The binder covers a mostly exposed patch of SSCRP protein, from the fungus Trichoderma. At its centre is a target strand that offers its backbone edge along with a mix of greasy and polar side chains. Around the strand lie loops rich in asparagine, serine and aspartate, and a short acidic stretch of helix. Every structure and every verdict on binding below came from a computer model; nothing was tested in the laboratory.

Target, SSCRP protein: MQLFAVFAAATTLIAGSNALFIPRNIHVADFRLFSDEGCYNGNLGVWTVIDDDFKNGECKGLNDSEPKSLSLTDINKGCTVTAYTDEKCTKGKKDFTKGHCYDNKAGWKAWSMKCDYKD

Starting binder, a 69-residue miniprotein: QKDYFYYGDPSPDSALYDIIFLNEKGKKGMVRVWALDEEEAKINLRLVLKDMNGEPMPVEILSVKEIKR

The target's central strand runs from Leu44 to Ile50, with Trp47 as its largest side chain. Arg24, Asn25 and His27 lie toward one end of the patch and Ser35, Asp36, Tyr40 and Asn43 toward the other, while Asp52 and Asp53 supply negative charge. In the starting model, binder strand 2 paired with the target strand through the backbone of Met30. Binder Phe21 covered target Leu44 and Gly45, binder Asn23 hydrogen-bonded to the backbone of target Asn43, and binder Arg32 formed a salt bridge with target Asp53. This design was the first parent.

The first mutant carried Met30Phe, in the middle of binder strand 2. It was predicted to bind worse, so the parent stayed. Met30 had touched target Leu33, Trp47, Leu62 and Asn63. Phe30 kept the backbone pairing with Leu44 and Val46 but lost Leu62, and binder Asp18 lost its contact with Trp47. A stiff ring may have fitted this spot less well than methionine's flexible chain.

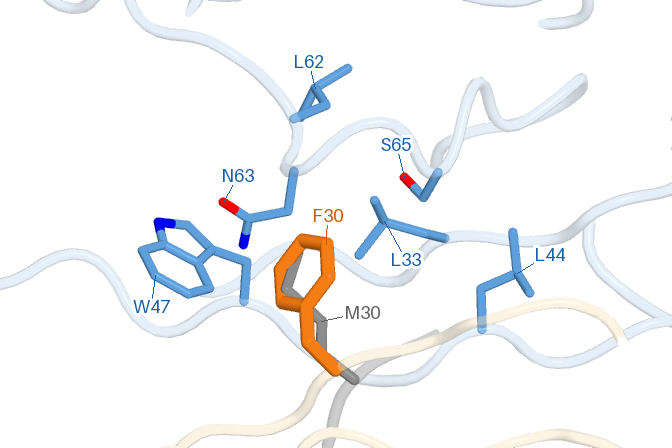
Met30Phe on the binder, with the old side chain in gray, the new one in orange and target residues including Leu33, Trp47, Leu62 and Asn63 in blue. Throughout, dashed lines are the polar contacts of just the one model drawn; only those that persist from model to model count as bonds in the text.

The next mutant combined Phe5Asp+Asn23Phe+Leu49Thr. The predicted loss was large, and the parent was kept. Phe5 had sat loosely near target Asp30 and Thr48, Leu49 loosely near Asn43 and Gly45, and Asn23 had held the Asn43 backbone. The model could no longer place the binder reliably, so there were no new contacts to read. Aspartate at position 5 would bring negative charge toward Asp30, a plausible source of trouble, but the three replacements cannot be separated.

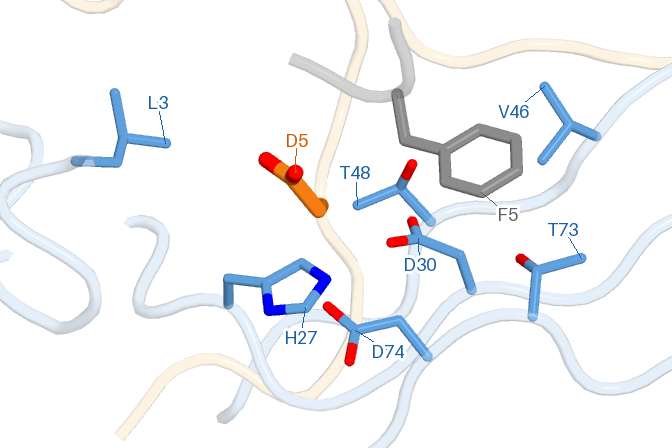
Phe5Asp, with the mutant laid onto the earlier design's pose, near target His27, Asp30 and Thr48.

Asp18Phe was then tried alone, on binder strand 1. It was expected to reduce affinity, and the parent remained in place. Asp18 had rested against target Trp47; with phenylalanine there, the model gave no dependable placement. Exchanging a small charged side chain for a large greasy one probably disturbed the local fit.

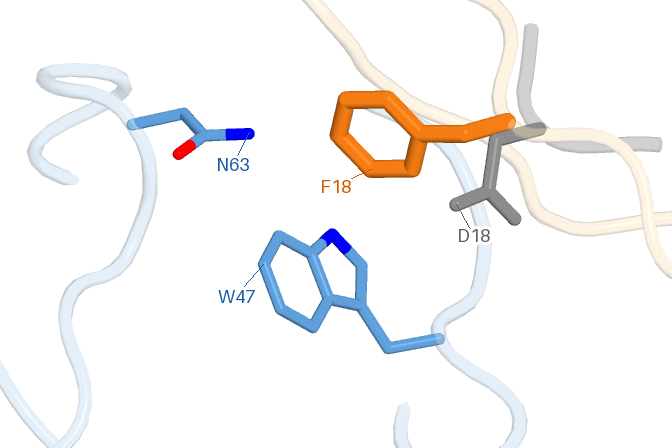
Asp18Phe on the binder, with target Trp47 and Asn63.

The following mutant paired Lys25Glu+Trp34Tyr. It was predicted to bind better and became the new parent. Lys25, in a binder loop, had formed a salt bridge with target Asp36; Glu25 hydrogen-bonded to target Ser35 instead, while sitting close to Asp36 with the same charge. Tyr34, on strand 2, still touched target Asn25, as Trp34 had. The whole pose shifted, and the contacts do not explain the gain: losing a salt bridge would ordinarily count against a binder. Nor can the credit be assigned to either replacement.

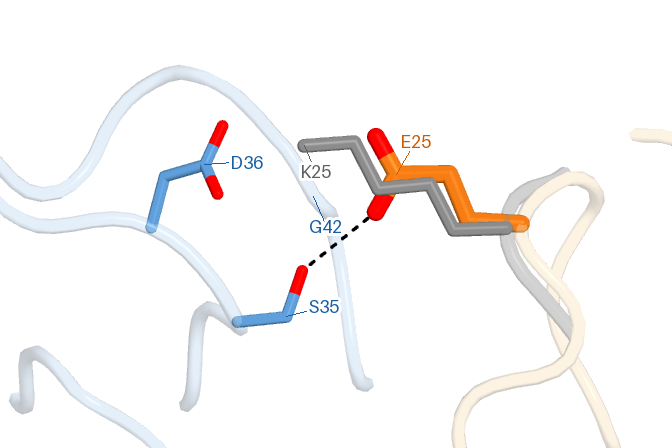
Lys25Glu in the binder loop, with target Ser35, Asp36 and Gly42.

On this parent, Met30Phe returned in the company of Arg69Asn. The predicted effect was negative, and the double mutant was set aside. Phe30 again kept its strand pairing and its contacts with target Leu33 and Trp47 but lost Leu62. Asn69 kept the hydrogen bond to target Asn25, yet the salt bridge between Arg69 and target Asp52 was gone. Removing a positive charge beside an acidic residue is a likely cost, though Phe30 may have contributed too.

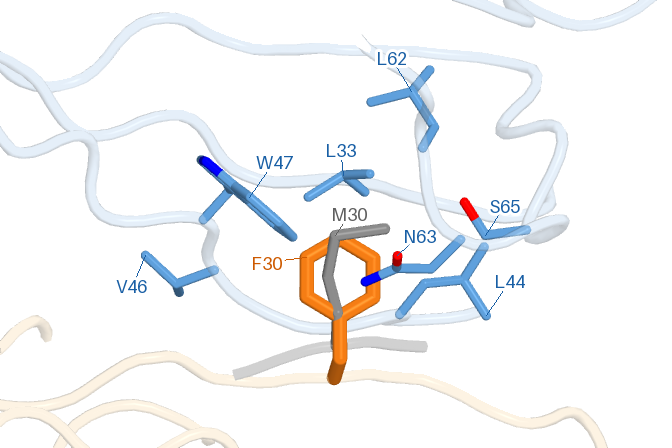
Met30Phe in the double mutant, with target Leu33, Leu44, Val46, Trp47 and Leu62.

Next came Tyr4Glu+Glu25Lys+Leu47Glu. This mutant was predicted to bind far worse, and the parent was retained. Tyr4 had packed against target His27, whereas Glu4 made no lasting contact. Lys25 recovered the salt bridge with Asp36, and position 47, on the binder's helix, touched nothing on the target before or after. Loss of the aromatic ring at position 4 may have hurt, but the glutamate at 47 could also have mattered within the binder itself.

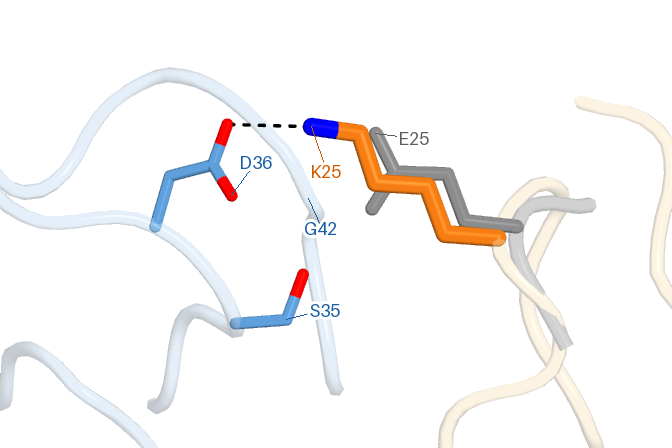
Glu25Lys in the triple mutant, with target Ser35, Asp36 and Gly42.

Phe21Tyr+Met30Ala followed, touching both central strands of the binder. A large predicted loss resulted, leaving the parent unchanged. Phe21 had covered target Leu44 and Gly45, and Met30 had filled the space around Leu33, Trp47 and Leu62. No reliable placement survived. Alanine is much smaller than methionine and would be expected to leave that space empty, although the added hydroxyl of Tyr21 cannot be cleared of blame.

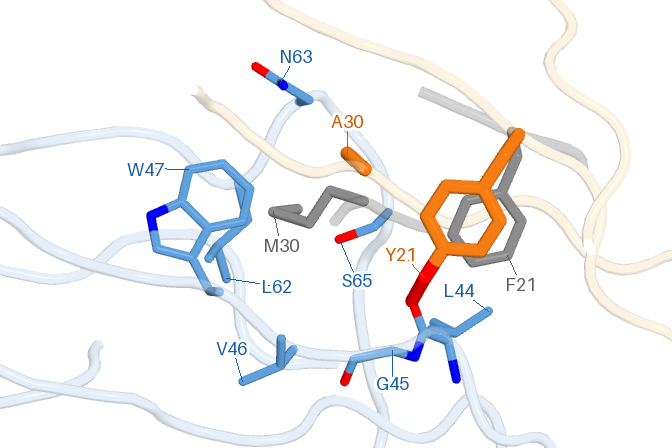
Phe21Tyr and Met30Ala on the binder strands, with target Leu44, Gly45, Trp47 and Leu62.

The mutant Tyr34Asn+Arg69Glu was predicted to be neutral, and the parent was not replaced. Asn34 lost the contact with target Asn25 that Tyr34 had made. Glu69 gave up the hydrogen bond to Asn25 and the salt bridge with Asp52, sat near Asp52 with like charge, and packed against target Arg24. The new, oppositely charged neighbor may have offset some of what was lost.

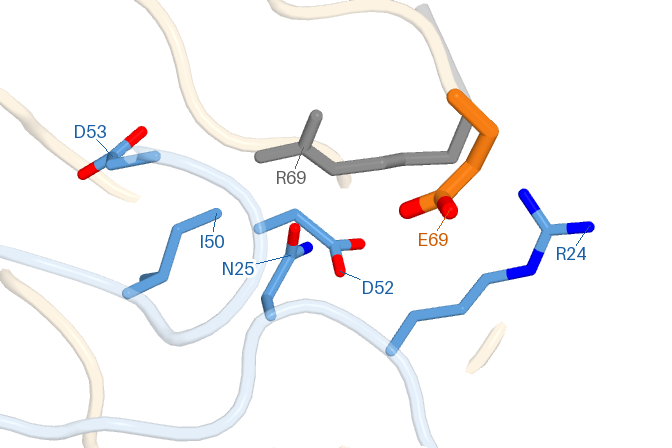
Arg69Glu near the binder's end, with target Arg24, Asn25, Asp52 and Asp53.

Asp3Glu+Asp18Phe+Glu25Met was the next combination. It was expected to reduce affinity greatly, and the parent stood. Asp3 had no steady contact with the target, Asp18 touched Trp47, and Glu25 hydrogen-bonded to Ser35. The model again failed to settle on a placement. Asp18Phe had already been unfavorable alone, and methionine at 25 cannot replace the charged group's hydrogen bond, but how the damage divides is unknown.

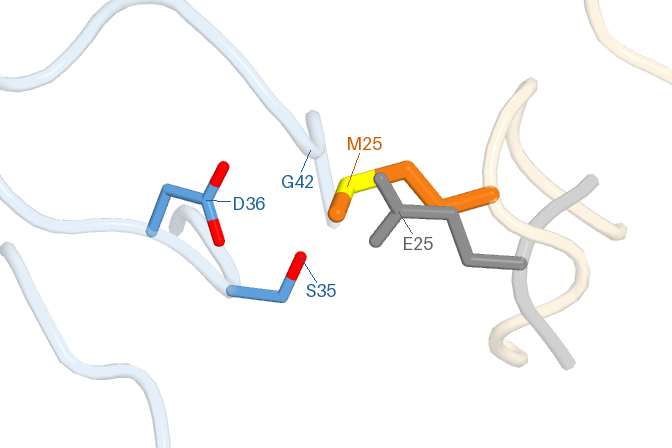
Glu25Met in the triple mutant, with target Ser35, Asp36 and Gly42.

Then came Tyr6His+Glu25Ser. The pair was predicted to be strongly deleterious, so the parent carried on. His6 packed against target His27, where Tyr6 had only brushed Thr48. Ser25 made no steady contact, so the hydrogen bond to Ser35 disappeared. Phe5 gained contact with target Asp30, and Tyr34 a hydrogen bond to the backbone of Asn25. Serine's short side chain may simply not reach its old partner, yet the size of the drop is more than these contacts explain.

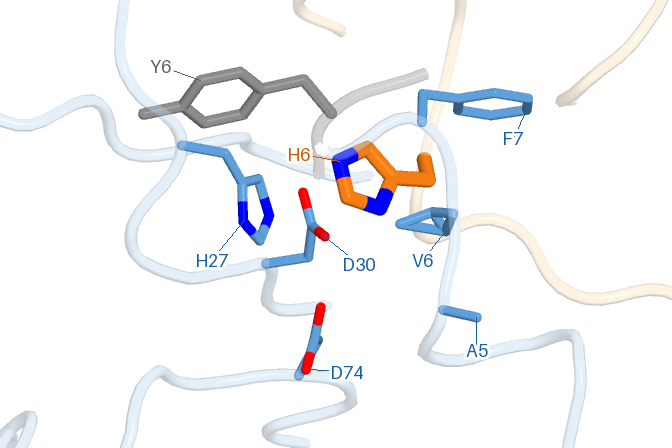
Tyr6His, with the old binder laid onto the new pose, near target His27, Asp30 and Asp74.

A single replacement on binder strand 2, Val31Leu, came next. It was predicted to be beneficial, and this mutant became the parent. Val31 had only grazed target Val46 and Trp47; Leu31 packed firmly against Val46. Leucine's longer greasy side chain probably reached its nonpolar neighbor better. Nearby, Asn23 regained contact with target Leu44, and the backbone of Lys50 hydrogen-bonded to Asn43.

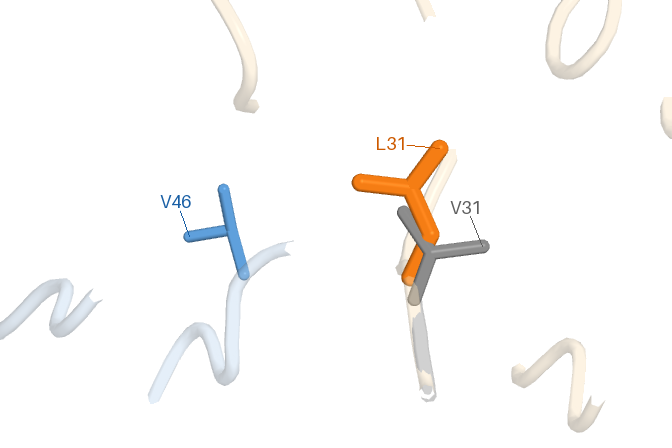
Val31Leu on binder strand 2, with target Val46.

Leu49Tyr, in a binder loop, was tested on the new parent. The predicted loss was large, and the replacement was dropped. Tyr49 actually gained contact with target Asn43, including a hydrogen bond to its backbone. However, Asn23 lost its packing on Leu44, Lys50 its backbone hydrogen bond to Asn43, and Met57 its packing on Asn43. The bulkier tyrosine may have crowded out several smaller contacts.

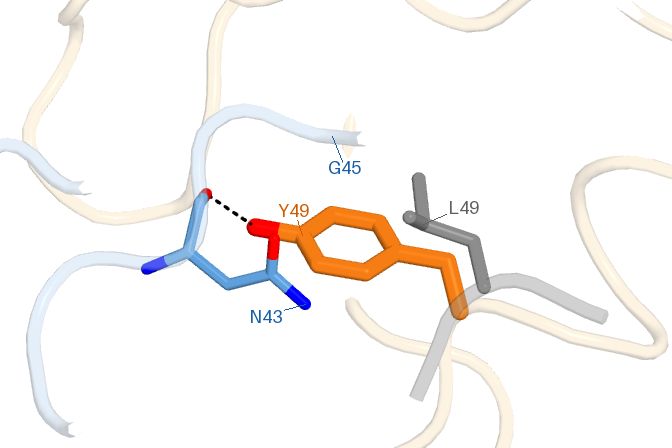
Leu49Tyr in the binder loop, with target Asn43 and Gly45.

The mutant Tyr4Phe+Glu25Lys+Ile67Val was predicted to bind about as well as its parent, which was kept. Phe4 packed against target His27, Lys25 restored the salt bridge with Asp36, and Val67 still grazed Ile50 but no longer Asn25. The backbones of Ser11 and Ser14 gained hydrogen bonds to Arg24, while that of Lys50 lost its bond to Asn43. Phenylalanine keeps tyrosine's aromatic ring, which may be why position 4 tolerated it.

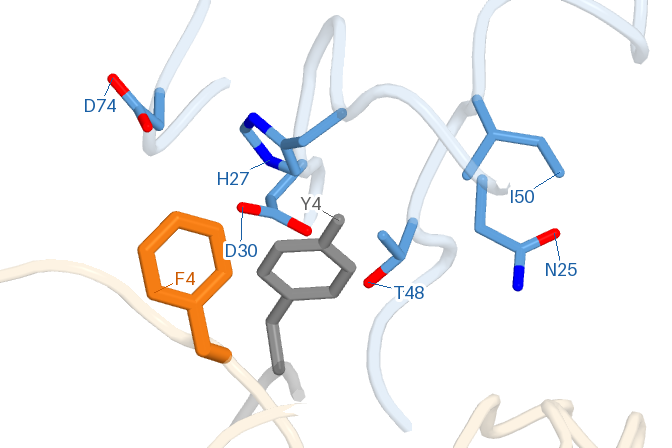
Tyr4Phe in the binder's first loop, with target Asn25, His27, Asp30 and Thr48.

Leu16Phe, on binder strand 1, was predicted to bind worse, and the parent was unchanged. Phe16 touched the same target residues as Leu16, Asn25 and Ile50, and the only contact lost was the Lys50 backbone hydrogen bond to Asn43. The larger ring perhaps fitted less comfortably in the same place.

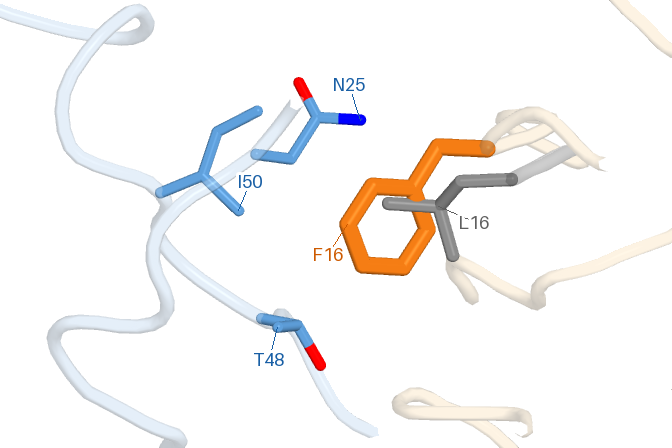
Leu16Phe on binder strand 1, with target Asn25, Thr48 and Ile50.

Phe21Leu followed on the same strand. It was predicted to bind far worse, and the parent held its place. Leu21 lost steady contact with target Leu44 and Gly45. Losses spread to Ile20, which left Asn63, and to Met30, which left Leu33 and Leu62. Leucine is smaller and lacks the flat aromatic face, so it probably could not cover the same surface.

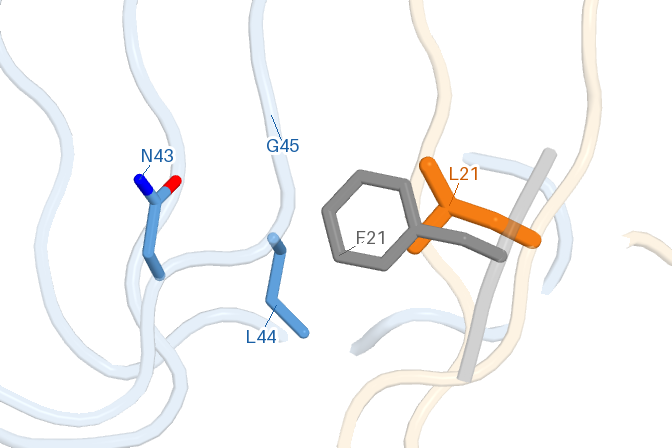
Phe21Leu on binder strand 1, with target Asn43, Leu44 and Gly45.

Next was Tyr7Phe+Met30Phe+Ile67Val. This combination was expected to enhance affinity and became the parent. Phe30 kept its backbone pairing with Leu44 and Val46 and its packing on Trp47, but left Leu33, Leu62 and Asn63. Phe5 gained contact with target Thr48, while Arg32 lost Trp47 and Lys50 its bond to Asn43. Position 7 touched nothing on the target. The contacts do not show why Phe30 was now accepted; its surroundings had changed, and no single replacement can be credited.

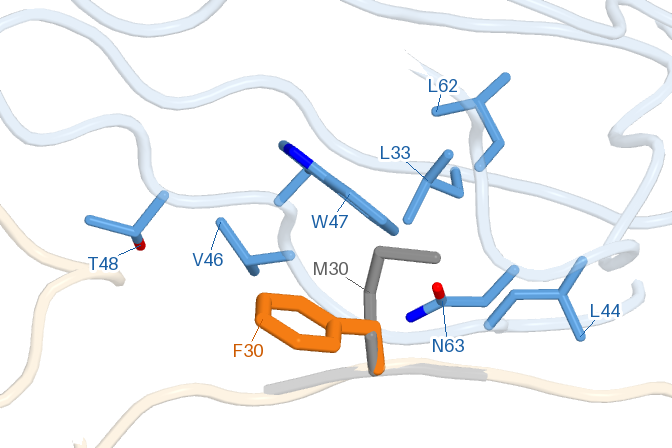
Met30Phe in the triple mutant, with target Leu33, Val46, Trp47, Thr48 and Leu62.

The mutant Gly8Val+Asn44Lys+Met57Ile was predicted to be neutral, so its parent was retained. Positions 8 and 44 made no steady target contact before or after, and Ile57 packed on Asn43 as Met57 had. Asn23 lost its hydrogen bond to the Asn43 backbone and Arg69 its contact with Arg24, while the Lys50 backbone bond returned. Isoleucine, also nonpolar, seems an adequate stand-in at 57.

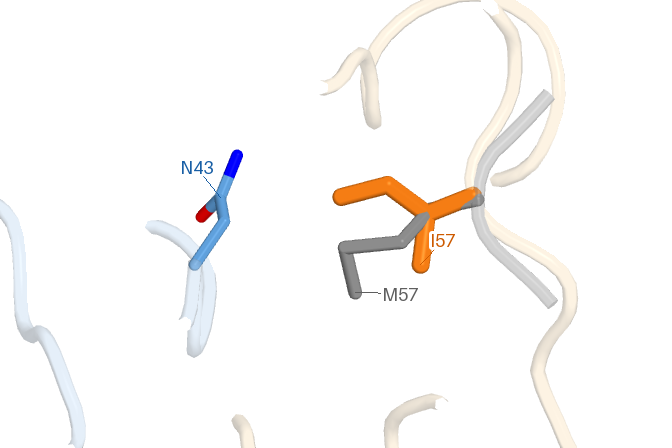
Met57Ile in the binder loop, with target Asn43.

The overall best was therefore the mutant with Tyr7Phe+Met30Phe+Ile67Val added to Lys25Glu+Trp34Tyr and Val31Leu. It is predicted to bind far better than the starting design.

Final binder: QKDYFYFGDPSPDSALYDIIFLNEEGKKGFLRVYALDEEEAKINLRLVLKDMNGEPMPVEILSVKEVKR

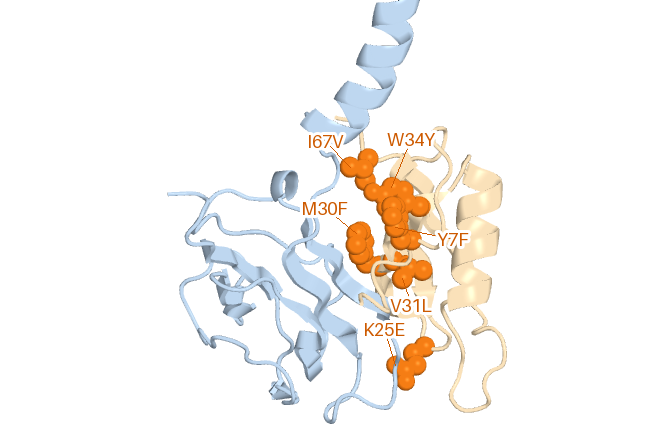
The whole final complex, with the target in pale blue, the binder in pale orange and the side chains that differ from the start as orange spheres.

The predictions favor a binder that pairs its strand 2 with the target's central strand and covers the nonpolar side chains there. Position 21 wants phenylalanine: leucine alone was strongly unfavorable, and tyrosine failed alongside another change. Position 31 favors leucine, which reaches Val46. Position 16 prefers leucine to phenylalanine, and position 18 aspartate to phenylalanine. Position 30 needs a sizeable nonpolar side chain, but whether methionine or phenylalanine is better depended on the rest of the design. Around the edge, the model keeps Asn23 against Asn43 and Arg32 beside Asp53, though neither was tested alone.

Other lessons are looser. An aromatic residue at position 4 looks safer than glutamate. Position 25 did best with a charged side chain; glutamate and lysine both appeared in acceptable designs, while methionine and serine appeared only in poor combinations. Arg69 suits its acidic neighbor Asp52, yet one double mutant without it was neutral. The main things to avoid are large side chains forced into filled places, as at 16, 18 and 49, and shrinking the side chain at 21. A new contact is no guarantee either: Tyr49 gained a hydrogen bond and was still predicted to bind far worse.